# Shaping a minibinder against a RelE/StbE family toxin

A proline, set in a loop between two tyrosines, marks this binding site, alongside a short helix flanked by charged side chains. The target was a type II toxin-antitoxin mRNA interferase toxin of the RelE/StbE family, from a Gammaproteobacteria bacterium, and the binder was a 94-residue minibinder.

Target sequence: MLMSSMIVSNDECYGTYHREAKRKGPRKPPRQISSDEKYEENLENHNYSNDIVDEIKKITQLFIERKDTVLRSNHNAHELDGPLIGFSSLHLYPSEYGDRDIVILYKIHRDDHVVLHKIGSHEYVYGKSKRK

Starting binder: GKKDDKKLIKKINDILDDAADKLDGKSSDELIKIVGDAKDKVLKALKDAGKEKVGYKIWQAFGDALVDIDDDYLTAQDIKDVLKDIKKDVKKKV

Predicted structure:
Amino acid sequence: MLMSSMIVSNDECYGTYHREAKRKGPRKPPRQISSDEKYEENLENHNYSNDIVDEIKKITQLFIERKDTVLRSNHNAHELDGPLIGFSSLHLYPSEYGDRDIVILYKIHRDDHVVLHKIGSHEYVYGKSKRK
Amino acid sequence: GKKDDKKLIKKINDILDDAADKLDGKSSDELIKIVGDAKDKVLKALKDAGKEKVGYKIWQAFGDALVDIDDDYLTAQDIKDVLKDIKKDVKKKV
Repeated sequence: MLMSSMIVSNDECYGTYHREAKRKGPRKPPRQISSDEKYEENLENHNYSNDIVDEIKKITQLFIERKDTVLRSNHNAHELDGPLIGFSSLHLYPSEYGDRDIVILYKIHRDDHVVLHKIGSHEYVYGKSKRK
Repeated sequence: GKKDDKKLIKKINDILDDAADKLDGKSSDELIKIVGDAKDKVLKALKDAGKEKVGYKIWQAFGDALVDIDDDYLTAQDIKDVLKDIKKDVKKKV
């Protein structure tokens, strides 16, 4: 409930859709974002500081605006294999500065809808093995 | 010390100058890769020198630039100017 403000709604991305008019190729509408109960529980339990909350909001905005190249380049966004096949993950902060080990596990459905599944450390999201 | 800091600043300046030399005539996707690769090298240099707090600030500046490049808001010259500002910021903070 309190954590729902950390996810940018379709209404909030209306203006960003307008900016995409400059891109080459066919324009796609803004993505929809939702979270499952585990993601919301993770947010409540971690009680992240304001600067981390701001970074989470930036990440959701990048999804909505379809900045996938930026997500890959700056947040190591990638598809997973093995037990987490079908999921993707990204890092809020660069691996060089691992004191803030915060990973988001997500799925993109039909390229149009991002569902956020977990947020937490490498160990929490991937289990005992760390993935980058 | 002071000599080590000068070496670090020179290394970072060289990284940023090499990136700036590649920017003319590139697509947004190519620019993101060039600037992203430079970001990774600068962050590693700062981490290896024990300057992690500086690194976080520099990472934020790169992130803002990458979004603007993806939005096609920046010319090659604009990006060169951003890289110059990052050089000044590194020199000030290191």

All structures here, and every gain, loss or tie, were estimated by computation rather than measured. Each mutant was built on the running best and compared with it. Swaps always refer to the binder.

## L43H and E52Q

The binder's Leu43, in helix 2, lay against target Pro94 and Tyr97 and made a backbone hydrogen bond with the latter. Its Glu52, in helix 3, also touched Tyr97. The double mutant was expected to be a much weaker binder and could not be placed reliably. Histidine may have suited those rings poorly, but the two swaps could not be separated.

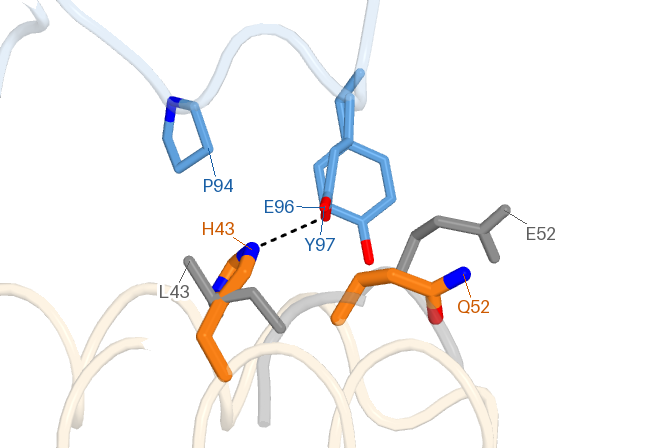
L43H and E52Q near target Pro94, Glu96 and Tyr97, with old side chains gray, new ones orange and target residues blue. Each close-up shows one of several predicted models, with close polar atoms joined by dashes; the discussion ignores those that don't recur across predictions.

## L66H

Leu66, in binder helix 3, rested on target Val70 and Asn74. With histidine there, predicted binding was sharply reduced, and no dependable pose emerged. A polar ring was probably a poor partner for the valine's hydrocarbon surface.

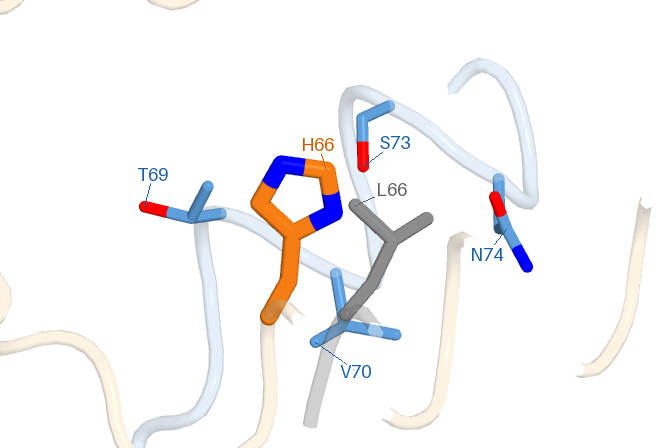
L66H beside target Thr69, Val70, Ser73 and Asn74.

## K47H

Lys47, in binder helix 2, leaned on target Glu96 and hydrogen-bonded to its backbone. Predicted binding was essentially unchanged by histidine. Both contacts survived, suggesting that a full positive charge was unnecessary. Binder Asp40 also lost its like-charge encounter with Glu96, to no evident benefit.

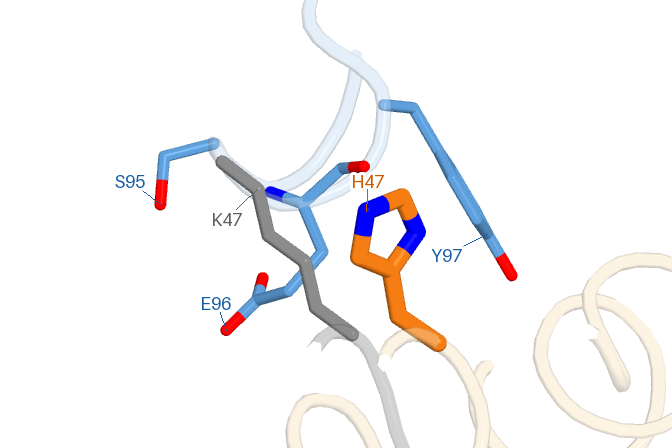
K47H beside target Ser95, Glu96 and Tyr97.

## L43F and Y56V

This mutant changed the binder's Leu43, on target Pro94 and Tyr97, and its helix 3 residue Tyr56, on target Tyr93. The predicted effect was strongly negative, with no trustworthy pose. Phenylalanine may have crowded the loop, or valine may have fallen short of Tyr93.

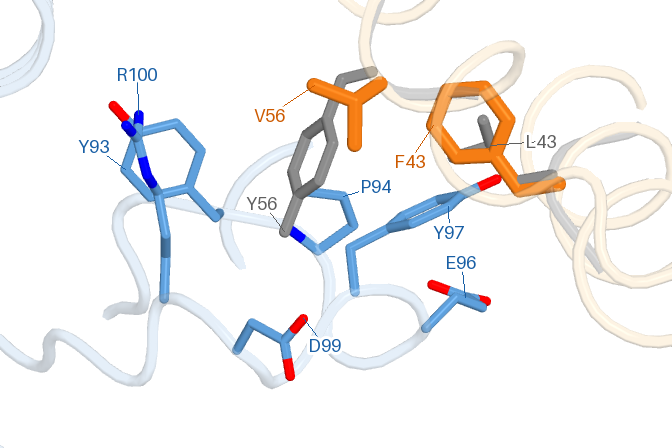
L43F and Y56V, laid onto the earlier pose, near target Tyr93, Pro94 and Tyr97.

## K47R and Y56W

Larger residues replaced the binder's Lys47 and Tyr56, which touched target Glu96 and Tyr93 respectively. Together they were expected to reduce affinity. Yet arginine kept the lysine's contacts, while tryptophan stayed on Tyr93 and added a backbone hydrogen bond with Tyr97. The contacts did not explain the loss.

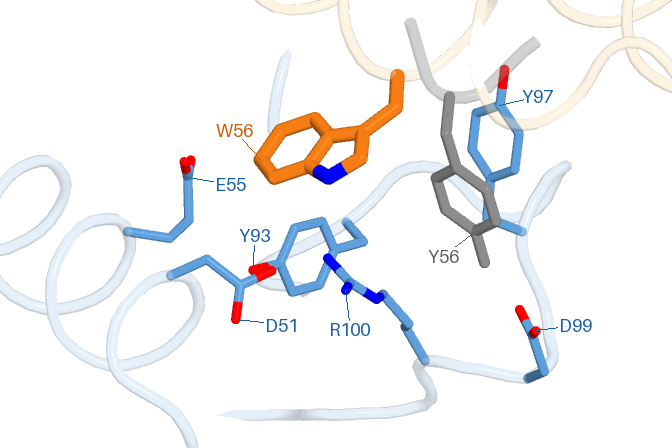
Y56W near target Glu55, Tyr93 and Tyr97.

## W59R

Trp59, in binder helix 3, nestled among target Glu55, Asn74, His75, Tyr93 and Pro94 and hydrogen-bonded to Asn74. Arginine was expected to reduce affinity severely, and the binder's position became uncertain. A flexible, charged chain probably could not replace a broad aromatic face among these rings.

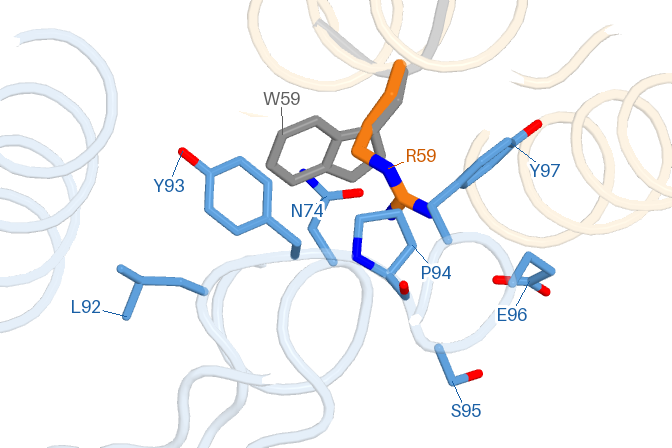
W59R, laid onto the earlier pose, near target Asn74, Tyr93 and Pro94.

## L43Q

Here the binder's Leu43, against target Pro94 and Tyr97, was changed alone. Predicted binding was greatly reduced, again without a reliable pose. An amide probably covered these rings less well than leucine. Every mutant at this position had fared badly, although only this one isolated it.

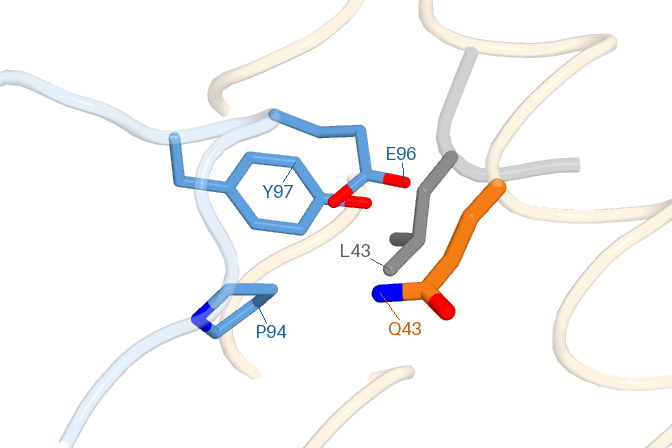
L43Q beside target Pro94, Glu96 and Tyr97.

## K47E and V67M

The binder's Lys47 contacted target Glu96, while its Val67, in helix 3, only grazed target Leu62 and Val70. The predicted effect of swapping both was strongly negative, and no convincing complex formed. Repulsion between the new glutamate and Glu96 was plausible, though methionine may have contributed.

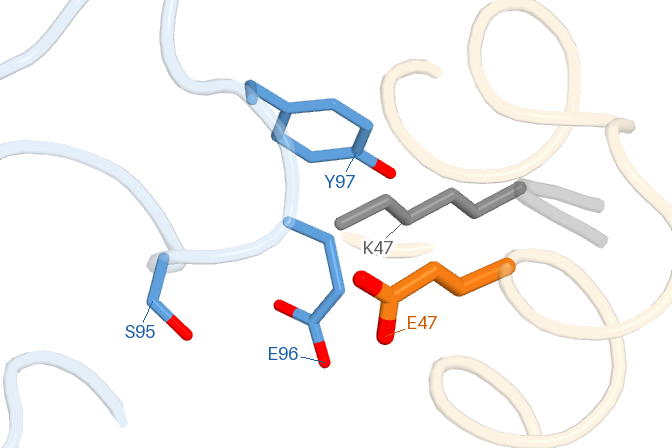
K47E beside target Ser95, Glu96 and Tyr97.

## W59E

Glutamate replaced binder Trp59, which spanned the target's Asn74 and His75 and its Tyr93 loop. The mutant was expected to be a far weaker binder and had no dependable pose. With either charge disfavored, the likely problem was the loss of aromatic packing.

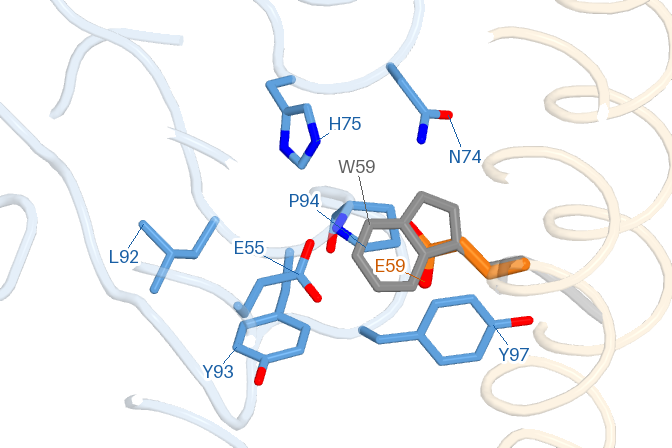
W59E, laid onto the earlier pose, near target Glu55, Asn74, His75 and Tyr93.

## E52I

Binder Glu52, lying against target Tyr97, became isoleucine. The predicted effect was about neutral. Isoleucine touched the same ring, so the contact apparently did not depend on the carboxylate. The starting design remained the running best.

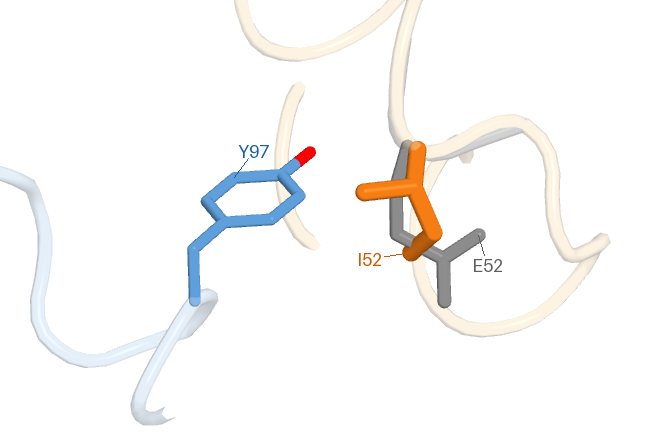
E52I beside target Tyr97, with the old binder laid onto the new pose.

## L66F and Y73D

The binder's Leu66 sat on target Val70 and Asn74, and its loop residue Tyr73 brushed target Arg19. Predicted binding was greatly improved, and this mutant became the running best.

The binder shifted. Phe66 settled on target Thr69, and Asp73 lay loosely near target Lys22 and Lys24. Binder Asp29 gained a salt bridge with target Arg72, and binder Ile32 moved from Thr69 onto Arg72 and Ser73. Binder Lys39 lost its hydrogen bonds to target Ser73 and Asn74. A nonpolar ring may have fitted where histidine had not, and an acid may have suited the nearby lysines, but neither swap was tested alone.

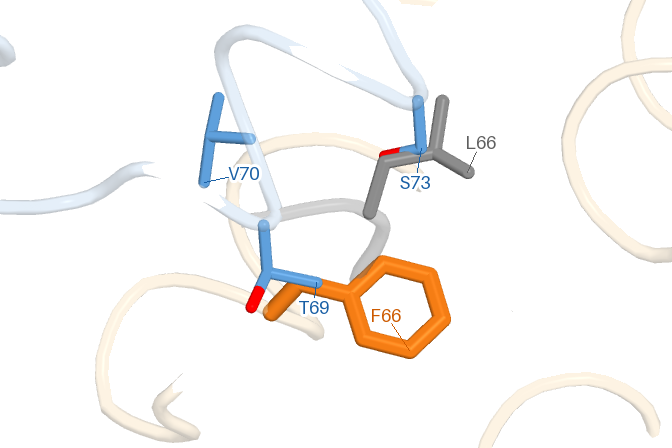
L66F near target Thr69, Val70 and Ser73, with the old binder laid onto the new pose.

## D72N

Asp72, in the binder's loop, had no lasting contact with the target. Asparagine was expected to reduce affinity. It skimmed target Arg19, Ala21, Lys22 and Lys24, while binder Ile32 slid back to target Thr69 and binder Asp29 lost its bridge to Arg72. The removed charge may have helped orient the binder from a distance.

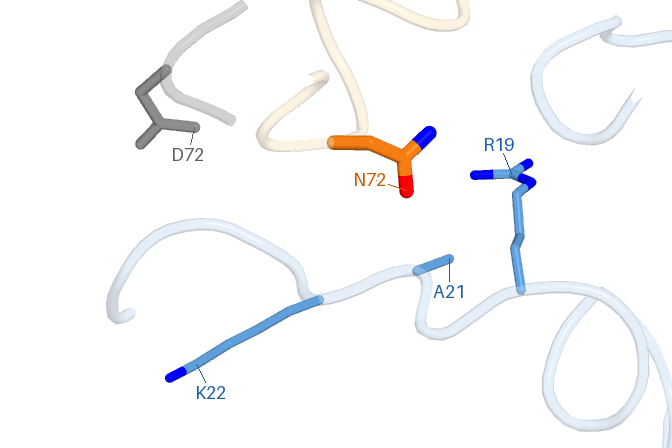
D72N near target Arg19, Ala21 and Lys22, with the old binder laid onto the new pose.

## D70E

In the running best, the binder's loop residue Asp70 only brushed target Arg66 and Thr69. Lengthening it to glutamate gave what was expected to be a weaker binder. Glu70 packed against Thr69 and hydrogen-bonded to its side chain and backbone, but the pose shifted and binder Asp29 and Ile32 left target Arg72. The local gain apparently cost more elsewhere.

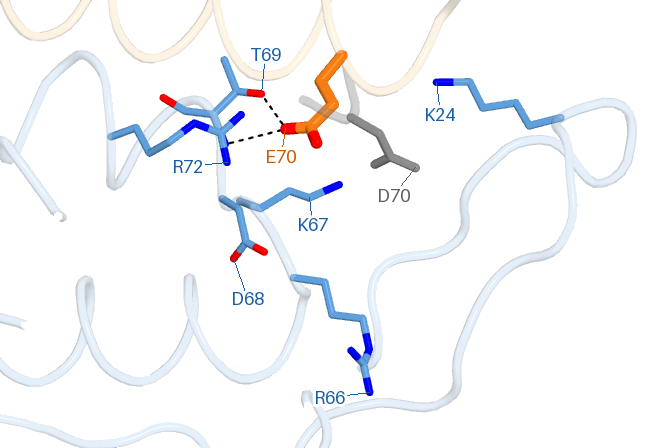
D70E near target Arg66, Lys67, Thr69 and Arg72.

## G36S

Gly36, in binder helix 2, made only faint contact with target Ser73. Serine was expected to enhance affinity, and it joined L66F and Y73D in the running best. It packed against Ser73 and hydrogen-bonded to its backbone, while binder Trp59 gained packing on target Asn74. The small hydroxyl side chain probably filled a gap without displacing its neighbors.

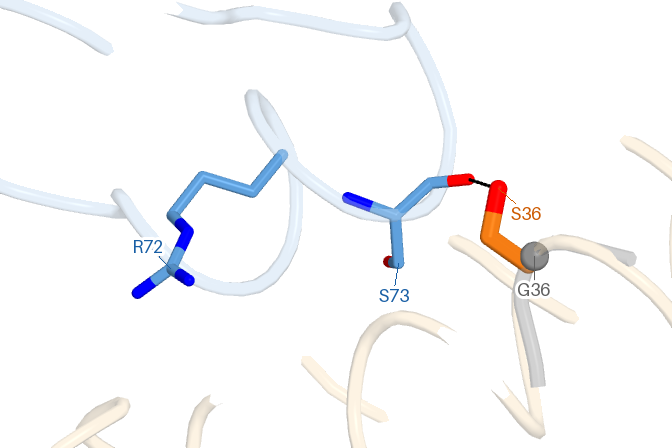
G36S beside target Arg72 and Ser73.

## D72N with Ser36 present

Binder Asp72, still without a steady target partner, was again changed to asparagine. The predicted effect was negative. Asn72 grazed target Arg23, and binder Phe66 gained contact with target Val70 and Ser73, but the shifted binder once more lost its hold on Arg72. The repetition supported an indirect role for the aspartate.

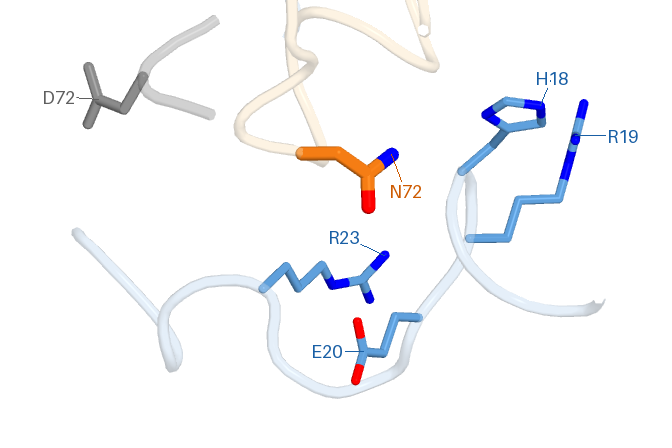
D72N near target Arg19 and Arg23, with the old binder laid onto the new pose.

## W59F

Binder Trp59 now touched target Asn74, His75, Leu92, Tyr93 and Pro94, with backbone-involving hydrogen bonds to Asn74. Phenylalanine left predicted binding about the same, and tryptophan was kept. The smaller ring retained that packing except on Leu92. As the pose shifted, binder Gln60 gained a hydrogen bond to target Glu55, while binder Val67 and Asp68 let go of target Lys67. An aromatic face seemed to matter more than tryptophan itself.

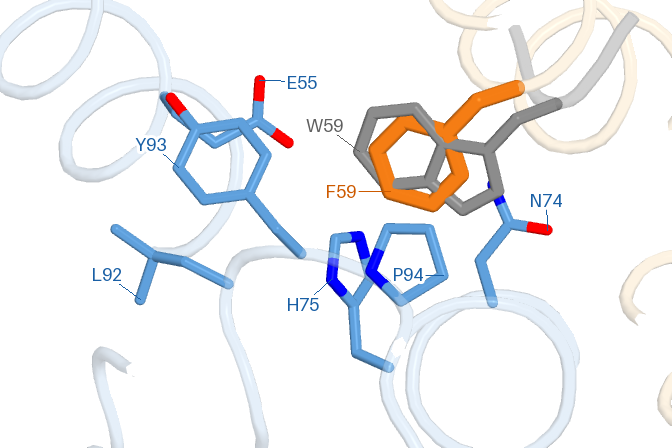
W59F among target Asn74, His75, Leu92, Tyr93 and Pro94.

## Q60E

Gln60, in binder helix 3, had no persistent target contact in the running best. Glutamate made no appreciable difference to predicted affinity and was not kept. It found no partner either, which probably explained the tolerance, and packing changed only modestly elsewhere.

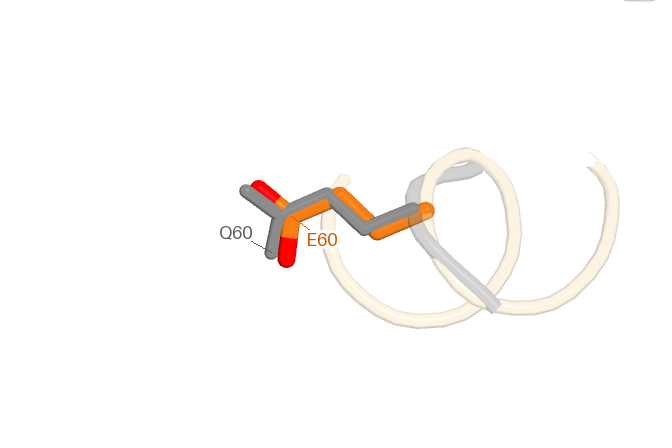
Q60E, with no target residue close enough to be drawn.

## What the target wanted

The best design overall carried G36S, L66F and Y73D. It had a confidently modelled interface and was expected to bind far more strongly than the start.

Final binder: GKKDDKKLIKKINDILDDAADKLDGKSSDELIKIVSDAKDKVLKALKDAGKEKVGYKIWQAFGDAFVDIDDDDLTAQDIKDVLKDIKKDVKKKV

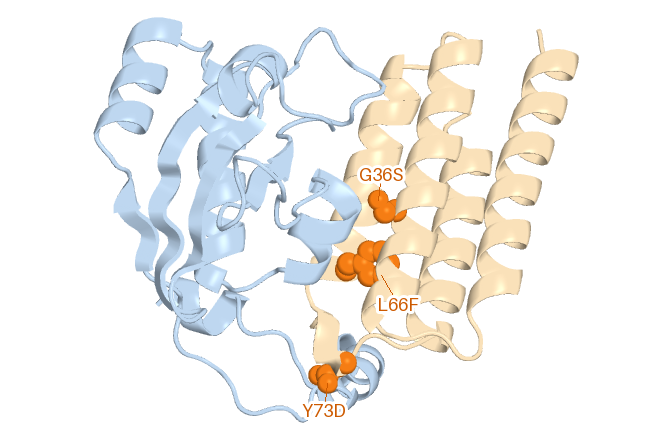
The final complex, with the target pale blue, the binder pale orange and side chains differing from the start as orange spheres.

The predictions favored an aromatic residue at binder position 59, between target Asn74 and the Tyr93 loop, and leucine at 43 against Pro94. They favored a small hydrogen-bonding serine at 36 facing target Ser73, and phenylalanine at 66 paired with aspartate at 73. Binder positions 52 and 60 tolerated the single swaps tried, and 47 accepted histidine.

Binder acids complemented the target's basic residues: Asp29 and Asp71 paired with Arg72, Asp68 with Lys67, Asp78 with Lys22, and Asp85 with Arg19. The predictions argued against charge at binder position 59, polar replacements at 43 or 66 and, less certainly, an acid at 47. They also disfavored lengthening binder Asp70 or neutralizing Asp72, both of which pulled Asp29 and Ile32 away from the target's Arg72.